# Reshaping a nanobody against a fructose transporter subunit

The starting design was a nanobody modelled against the edge of a β-strand and a neighbouring acidic helix on its target, subunit IIB of a PTS fructose transporter from Bacillaceae. All structures and effects described here were predicted by computer, and no binding was measured.

Target sequence: MKQFKVLSICGSGTVTSTMVAEKVKEEMALRGISLTTNTGKPTEALSLAQTGQYDVVVHTSPLPEGDYGIPRISSISCLTGIGEEEFFDEVEETLKSLS

Starting nanobody: QVQLVESGGGLVQAGDSLRLSCAASGRISIVLIFAWFRQAPGKEREFVAAIGWRRGRTYYADSVRGRFTISKDNAKNTVNLRMNSLKSEDTAIYYCAATSEYDLYLIGRPSLYDYWGQGTQVTVSS

Residues are numbered sequentially along each chain, without an antibody numbering scheme. The binder's CDR3 loop ran beside the strand, where Ser100 and Tyr102 made backbone hydrogen bonds with target Arg72 and Ser74. CDR2 presented Arg54, Arg55 and Arg57 to the helix bearing target Glu86, Asp89, Glu90 and Glu93. CDR1 lay against target Gly69, Pro71 and Ile73.

## Step 1

Tyr105Leu and Asp114Glu changed two CDR3 residues: Tyr105 rested on target Ile76, and Asp114 formed a salt bridge with target Arg72. With these substitutions, the binder was predicted to grip the target more tightly than the starting design did, and both were kept. Leu105 only grazed Ile76, while Glu114 preserved the bridge. The longer acid may have reached the arginine more comfortably, although the pair was not separated here.

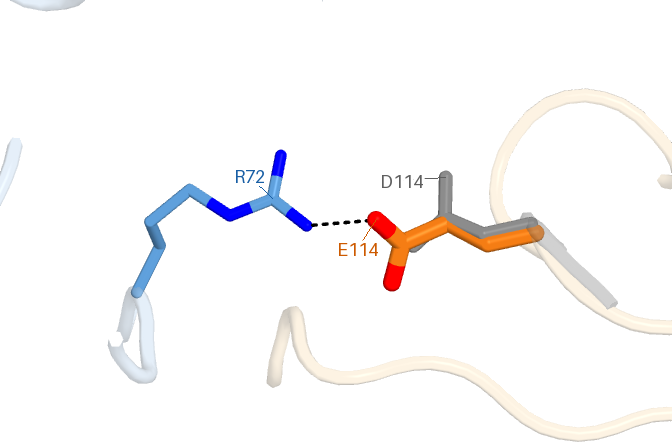
Asp114Glu beside target Arg72, with the old side chain in gray, the new one in orange and target residues in blue. Only one of the repeated predictions is pictured each time, with dashes for its possible hydrogen bonds; the discussion ignores those that don't recur across predictions.

## Step 2

Arg55Lys and Arg57Asp altered CDR2. Both arginines bridged to target Glu86, and Arg55 also paired with Glu90. Judged against the best design so far, the variant's predicted hold was looser, and it was dropped. Lys55 exchanged its salt bridges for a hydrogen bond to the Glu86 backbone, and Asp57 sat near Glu90. Lost attraction and repulsion between acids could both have contributed.

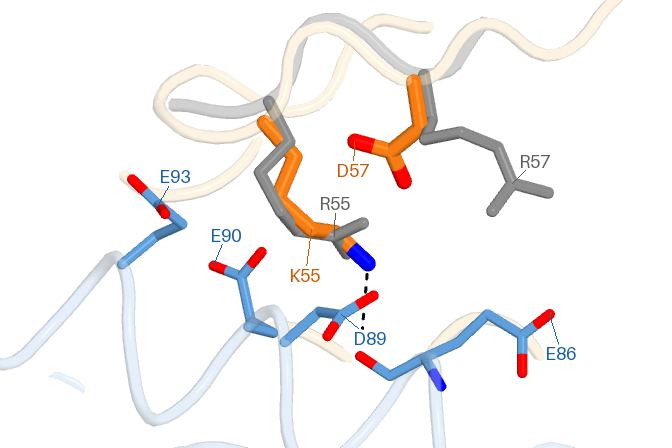
Arg55Lys and Arg57Asp with target Glu86, Asp89, Glu90 and Glu93.

## Step 3

Arg54Glu, Arg55Lys, Tyr102Gly and Asp103Phe came together. Arg54 had hydrogen-bonded to target Ser97 and Arg55 had bridged the helix acids, while Tyr102 lay on target Ile73 and Glu90, and Asp103 on Ser74. The set appeared to impair predicted binding severely and was discarded. The variant could not be placed reliably, so its contacts are unknown. Adding an acid near an acidic helix and removing a packed ring were plausible liabilities.

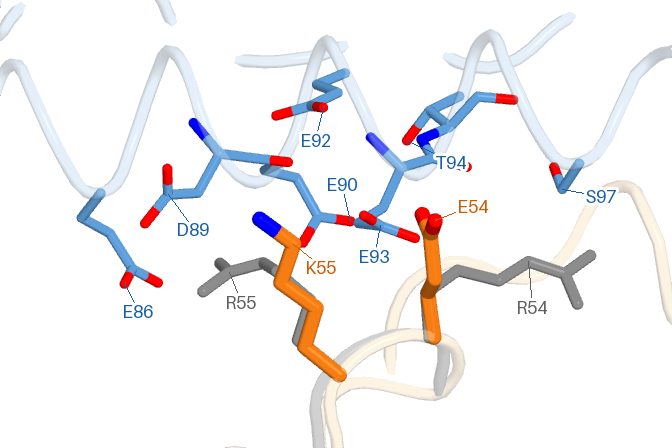
Arg55Lys and Arg54Glu, laid onto the earlier design's pose, near target Glu86, Glu90, Glu93 and Ser97.

## Step 4

Arg57Lys changed a residue bridging to target Glu86, and Glu101Gln changed one that bridged to target Arg72 and hydrogen-bonded to target His59. Once these were made, the binder was expected to grip more tightly than the best design so far, and both were adopted. Lys57 retained its bridge, whereas Gln101 merely lay against Arg72. The contacts do not explain the gain, but Glu101's charge was evidently dispensable.

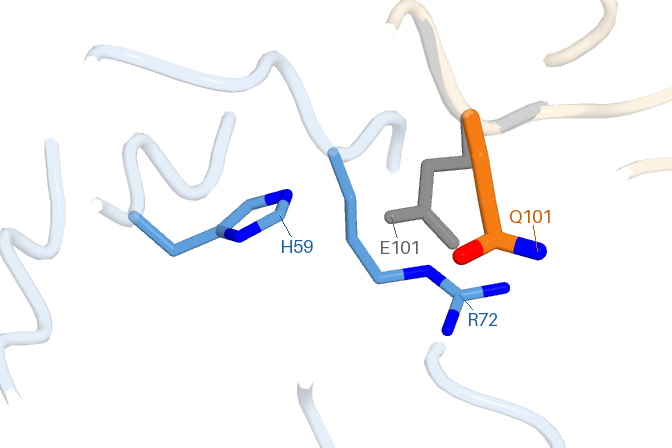
Glu101Gln with target His59 and Arg72.

## Step 5

Tyr102Lys replaced the ring that lay on target Ile73 and Glu90 and hydrogen-bonded to Glu86, while Asp103Asn altered its neighbour against target Ser74. The modelled hold was much looser than that of the best design so far, and neither was kept. Lys102 preserved the backbone pairing and bridged to Glu86 and Glu90, and Asn103 stayed against Ser74. The new ion pairs probably could not replace a broad aromatic surface, though Asn103 may share responsibility.

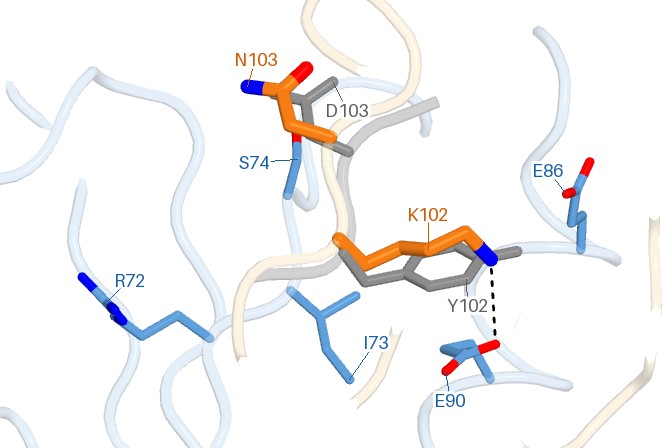
Tyr102Lys and Asp103Asn with target Arg72, Ile73, Ser74, Glu86 and Glu90.

## Step 6

Ser100Ala removed a hydroxyl bonded to target Arg72, and Leu105Phe enlarged a residue that only grazed target Ile76. The pair appeared to have little effect on predicted binding and was not retained. Ala100 kept the backbone bond, Phe105 reached target Ile76 and Ile82, and binder Asp103 gained a hydrogen bond to target Ser74. These gains may have offset the lost hydroxyl.

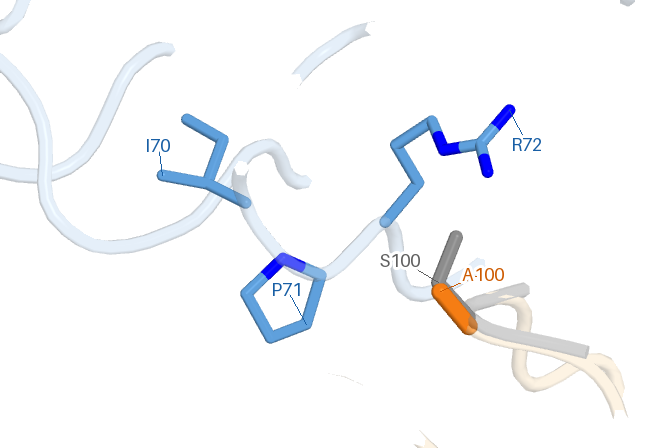
Ser100Ala with target Ile70, Pro71 and Arg72.

## Step 7

Ser100Ala and Leu105Phe returned, joined by Ile33Leu and Lys57Val. In CDR1, Ile33 had no persistent target contact, while Lys57 bridged to target Glu86. The binder was now predicted to grip more tightly than the best design so far, and all four were carried forward. The contacts gained in step 6 reappeared, Leu33 still made no lasting contact, and Val57 only brushed Glu86. Comparison with step 6 points to Leu33, Val57 or both, perhaps through loop shape, since neither added a contact.

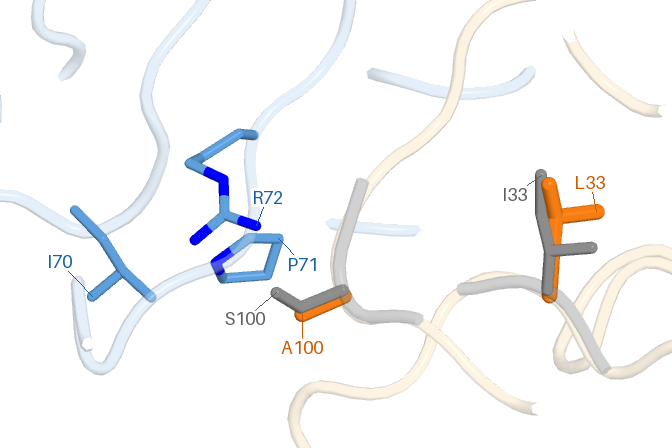
Ser100Ala and Ile33Leu, shown with target Ile70, Pro71 and Arg72.

## Step 8

Tyr102Ala and Phe105Ile removed the rings lying on target Ile73 and Glu90, and on target Ile76 and Ile82, respectively. Against the best design so far, the computed hold was far looser, and the pair was rejected. Ala102 kept the backbone pairing but lost the hydrogen bond to Glu86, and Ile105 scarcely reached Ile76. Strand pairing alone was apparently insufficient with smaller side chains around it.

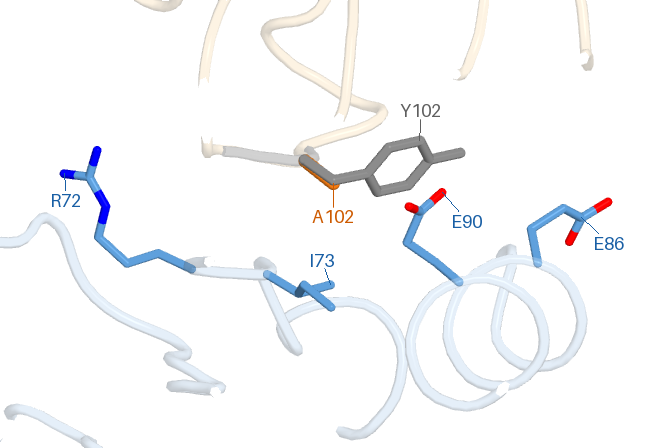
Tyr102Ala with target Arg72, Ile73, Glu86 and Glu90.

## Step 9

Tyr102Lys was next paired with Leu104His; both original CDR3 residues touched target Glu86. The substitutions appeared to impair predicted binding greatly and were set aside. Lys102 bridged to target Glu90, but His104 hardly met Glu86. Binder Arg55 also lost its bridge to Glu86, and Phe105 left target Ile82, suggesting a disturbance that spread to neighbouring contacts.

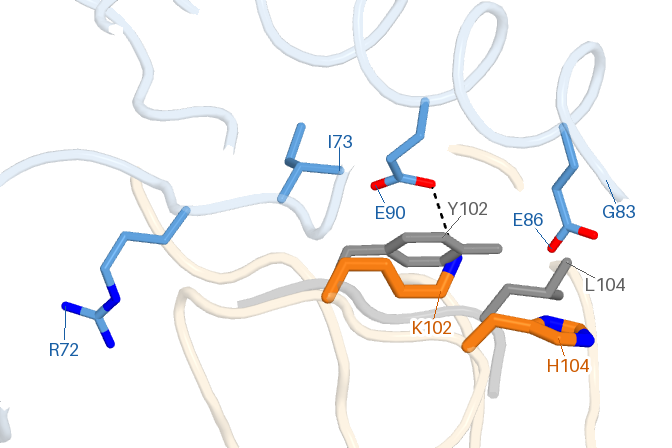
Tyr102Lys and Leu104His with target Arg72, Ile73, Glu86 and Glu90.

## Step 10

Leu32Met altered a CDR1 residue lying on target Pro71, Ile73 and Thr94. With it came Ala100Gln, Asp103Ile and Leu104Asp, whose original residues met target Arg72, Ser74 and Glu86, respectively. The binder was expected to grip more loosely than the best design so far, which stood. Met32 additionally reached target Glu90 and Gln100 kept the backbone bond, but Ile103 lost the Ser74 hydrogen bond and Asp104 had no lasting contact. An acid was probably ill-suited beside Glu86.

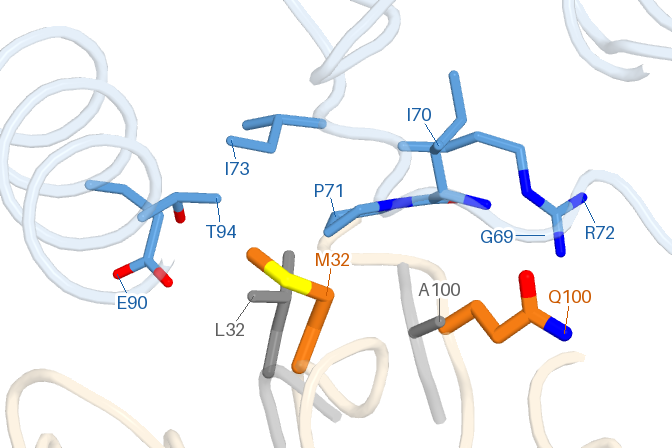
Leu32Met and Ala100Gln with target Pro71, Arg72, Ile73, Glu90 and Thr94.

## Step 11

Arg27Lys and Arg55Ser replaced arginines bridging to target Asp67 and to the helix acids, respectively. Asp103Asn and Leu104Ile changed the residues against target Ser74 and Glu86. The predicted hold was much looser than that of the best design so far, and none was kept. Ile104 still lay on Glu86, but Lys27 and Ser55 made no salt bridges and Asn103 lost its hydrogen bond. These combined polar losses probably drove the decline.

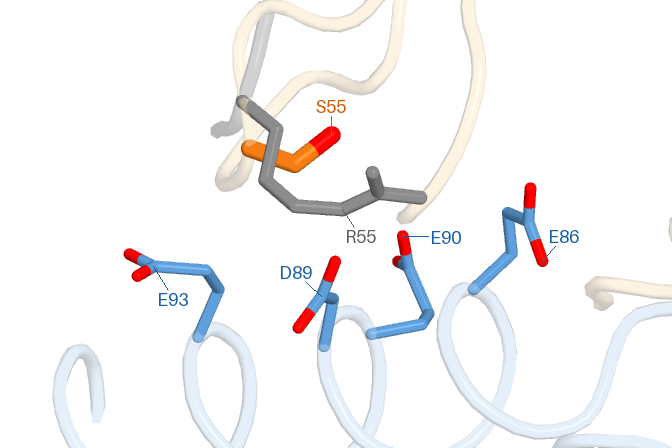
Arg55Ser with target Glu86, Asp89, Glu90 and Glu93.

## Step 12

Arg27Tyr and Asp103Tyr put rings in place of the residues bonded to target Asp67 and Ser74. They appeared to impair modelled binding severely and were discarded. Tyr27 only skimmed target Gly69, Tyr103 lay against target His59 and Ser74 without the hydrogen bond, and binder Phe105 left target Ile76. The added bulk seemingly could not compensate for the lost polar bonds.

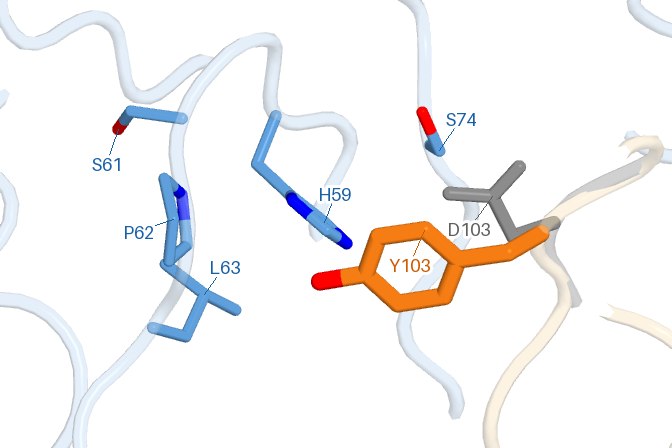
Asp103Tyr with target His59, Ser61, Pro62, Leu63 and Ser74.

## Step 13

Ala100Ser and Gln101Leu changed adjacent residues that met target Arg72 through backbone and side chain, respectively. Once both were made, the binder was predicted to grip more loosely than the best design so far, so neither was retained. Ser100 regained its hydrogen bond, and Leu101 still lay on Arg72. The contacts offer no clear explanation, although leucine may suit this charged neighbour less well than glutamine.

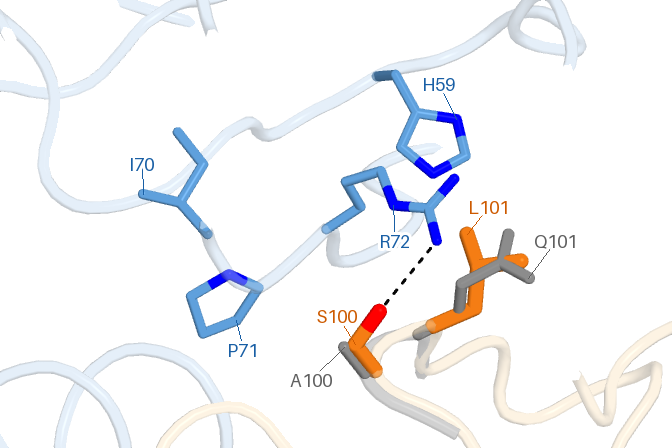
Ala100Ser and Gln101Leu with target His59, Pro71 and Arg72.

## Step 14

Arg54Gln changed the residue against target Ser97, while Tyr102Lys, Leu104Phe and Phe105Tyr reworked the CDR3 surface covering target Ile73, Glu86, Ile76 and Ile82. Judged against the best design so far, the computed hold was far looser, and the variant was dropped. Gln54 shifted to target Glu93. Lys102 bridged to Glu90 but left Ile73, Phe104 found no stable partner, and Tyr105 only brushed Ile76. Diminished nonpolar packing was a likely cause.

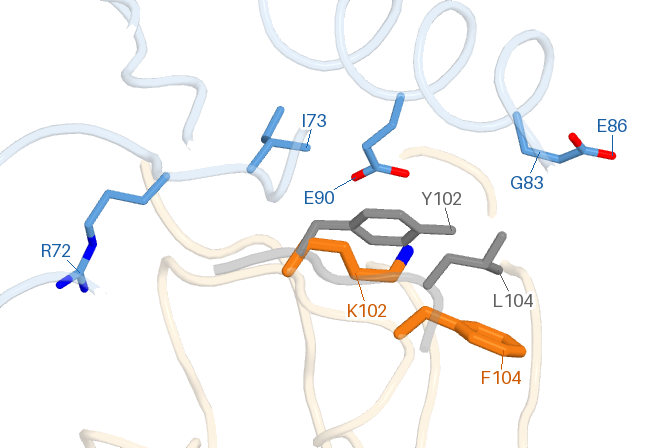
Tyr102Lys and Leu104Phe with target Arg72, Ile73, Glu86 and Glu90.

## Step 15

Arg55Lys accompanied Gln101Asp, Tyr102Asn and Leu104Asn. The original residues had engaged the target's helix acids and, on its strand, Arg72 to Ser74. The set appeared to impair predicted binding greatly and was rejected. No trustworthy arrangement of the complex emerged. Small polar replacements may have stripped away too much packing surface, but the effects could not be separated.

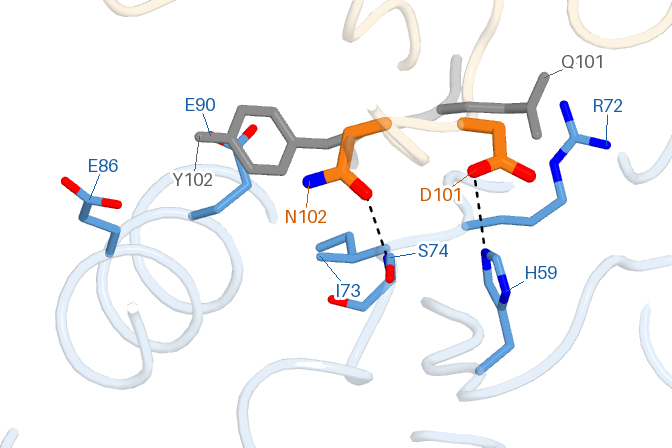
Tyr102Asn and Gln101Asp with target Arg72, Ile73, Ser74, Glu86 and Glu90.

## Step 16

Arg54Leu and Asp103Leu replaced charged residues that met target Ser97 and Ser74, respectively. The binder was expected to grip more loosely than the best design so far, which remained unchanged. Leu54 spread across target Glu93, Thr94 and Ser97, while Leu103 touched target His59 and Ser74 but could not supply the hydrogen bond. Nonpolar contact probably offered little on such polar surfaces.

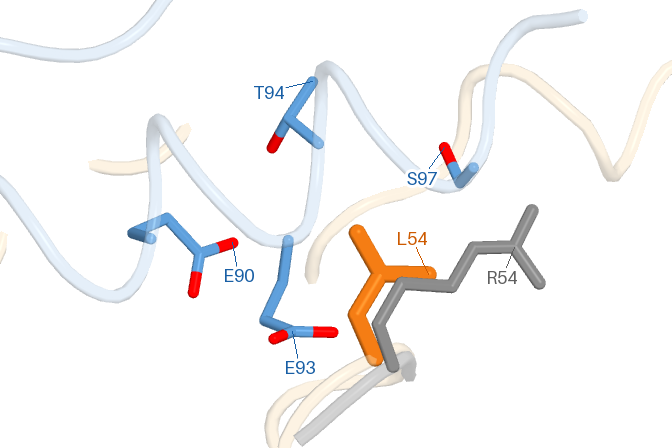
Arg54Leu with target Glu90, Glu93, Thr94 and Ser97.

## Step 17

Ile30Phe enlarged a CDR1 residue lying on target Gly69 and Pro71, and Leu104Ser shortened the one on target Glu86. The modelled hold was looser than that of the best design so far, and the pair was dropped. Phe30 additionally reached target Leu98, whereas Ser104 scarcely touched Glu86. Lost packing at position 104 may have outweighed the ring's extra reach.

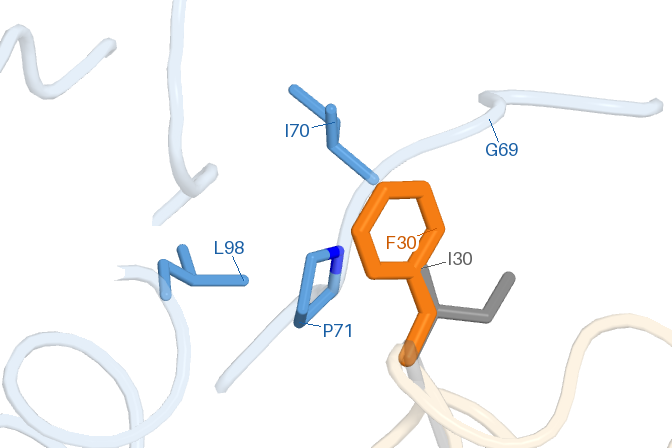
Ile30Phe with target Gly69, Ile70, Pro71 and Leu98.

## Step 18

Arg55Lys changed the residue bridging target Glu86 and Glu90, and Ala100Gly removed the methyl group from a residue backbone-bonded to target Arg72. They appeared to impair predicted binding severely and were not kept. Lys55 bridged to target Asp89 instead, while Gly100 preserved the backbone bond. Lysine's compact amino group probably could not span the acids as arginine's broad guanidinium did, and glycine may have made the loop more flexible.

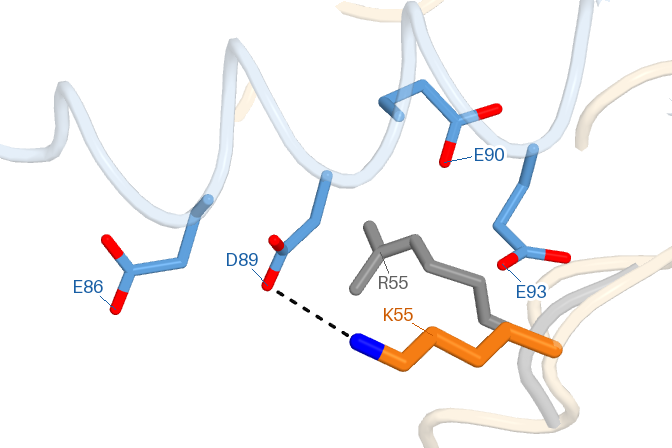
Arg55Lys with target Glu86, Asp89, Glu90 and Glu93.

## Step 19

Leu104Ala and Glu114Asp shortened the residues meeting target Glu86 and Arg72, respectively. With both in place, the binder was predicted to grip more loosely than the best design so far, and they were discarded. Ala104 lost its contact, while Asp114 kept the salt bridge. Lost packing was the more visible cause, although a preference for the longer acid would also fit step 1.

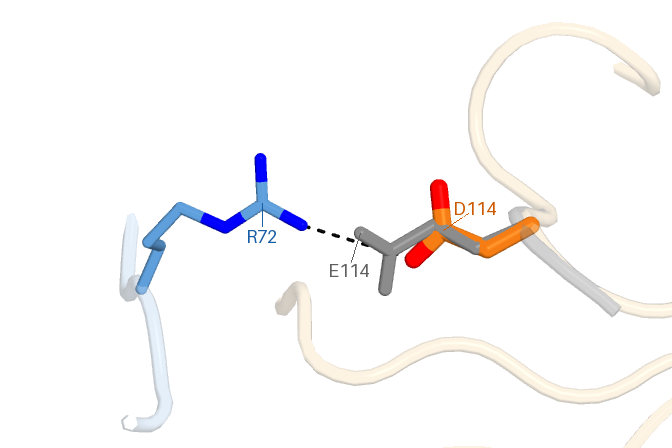
Glu114Asp with target Arg72.

## The resulting design

The best design overall came from step 7. It differed from the start by Ile33Leu, Arg57Val, Ser100Ala, Glu101Gln, Tyr105Phe and Asp114Glu, and it was predicted to bind far better, with a confidently modelled interface.

Final nanobody: QVQLVESGGGLVQAGDSLRLSCAASGRISIVLLFAWFRQAPGKEREFVAAIGWRRGVTYYADSVRGRFTISKDNAKNTVNLRMNSLKSEDTAIYYCAATAQYDLFLIGRPSLYEYWGQGTQVTVSS

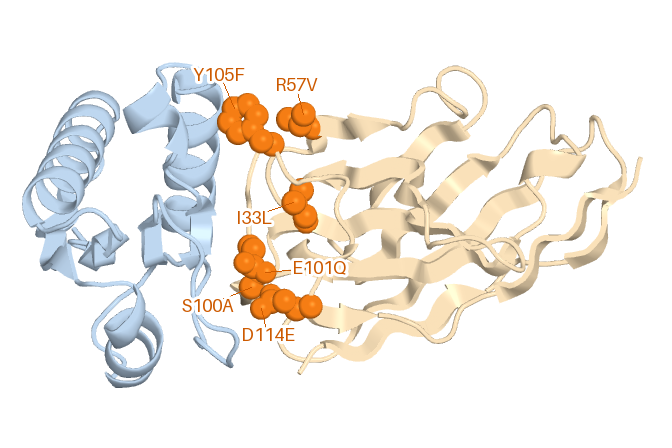
The final complex, with the target pale blue, the binder pale orange and the side chains that differ from the start as orange spheres.

## What this target wants from a binder

The predictions favored a CDR3 paired backbone to backbone with target Arg72 and Ser74, with tyrosine at binder position 102 covering target Ile73 and Glu90 and bonding to Glu86. They also favored arginine at position 55, spanning Glu86 and Glu90. Every variant replacing either residue fared worse, usually much worse, although substitutions always came in groups.

Around this core, the preferred binder had Asp103 bonded to target Ser74, Leu104 against Glu86, Phe105 over Ile76 and Ile82, and Glu114 paired with Arg72. Binder Arg27 reached target Asp67, Arg54 lay on Ser97, and the nonpolar Ile30 and Leu32 covered Pro71. Alanine sufficed at position 100, and positions 57 and 101 needed no charge.

The models disfavored variants that placed acids beside the acidic helix, put lysine at position 55 or 102, shrank Leu104, or traded Asp103 for a bulky side chain. An added salt bridge or a wider contact did not by itself signal better predicted binding.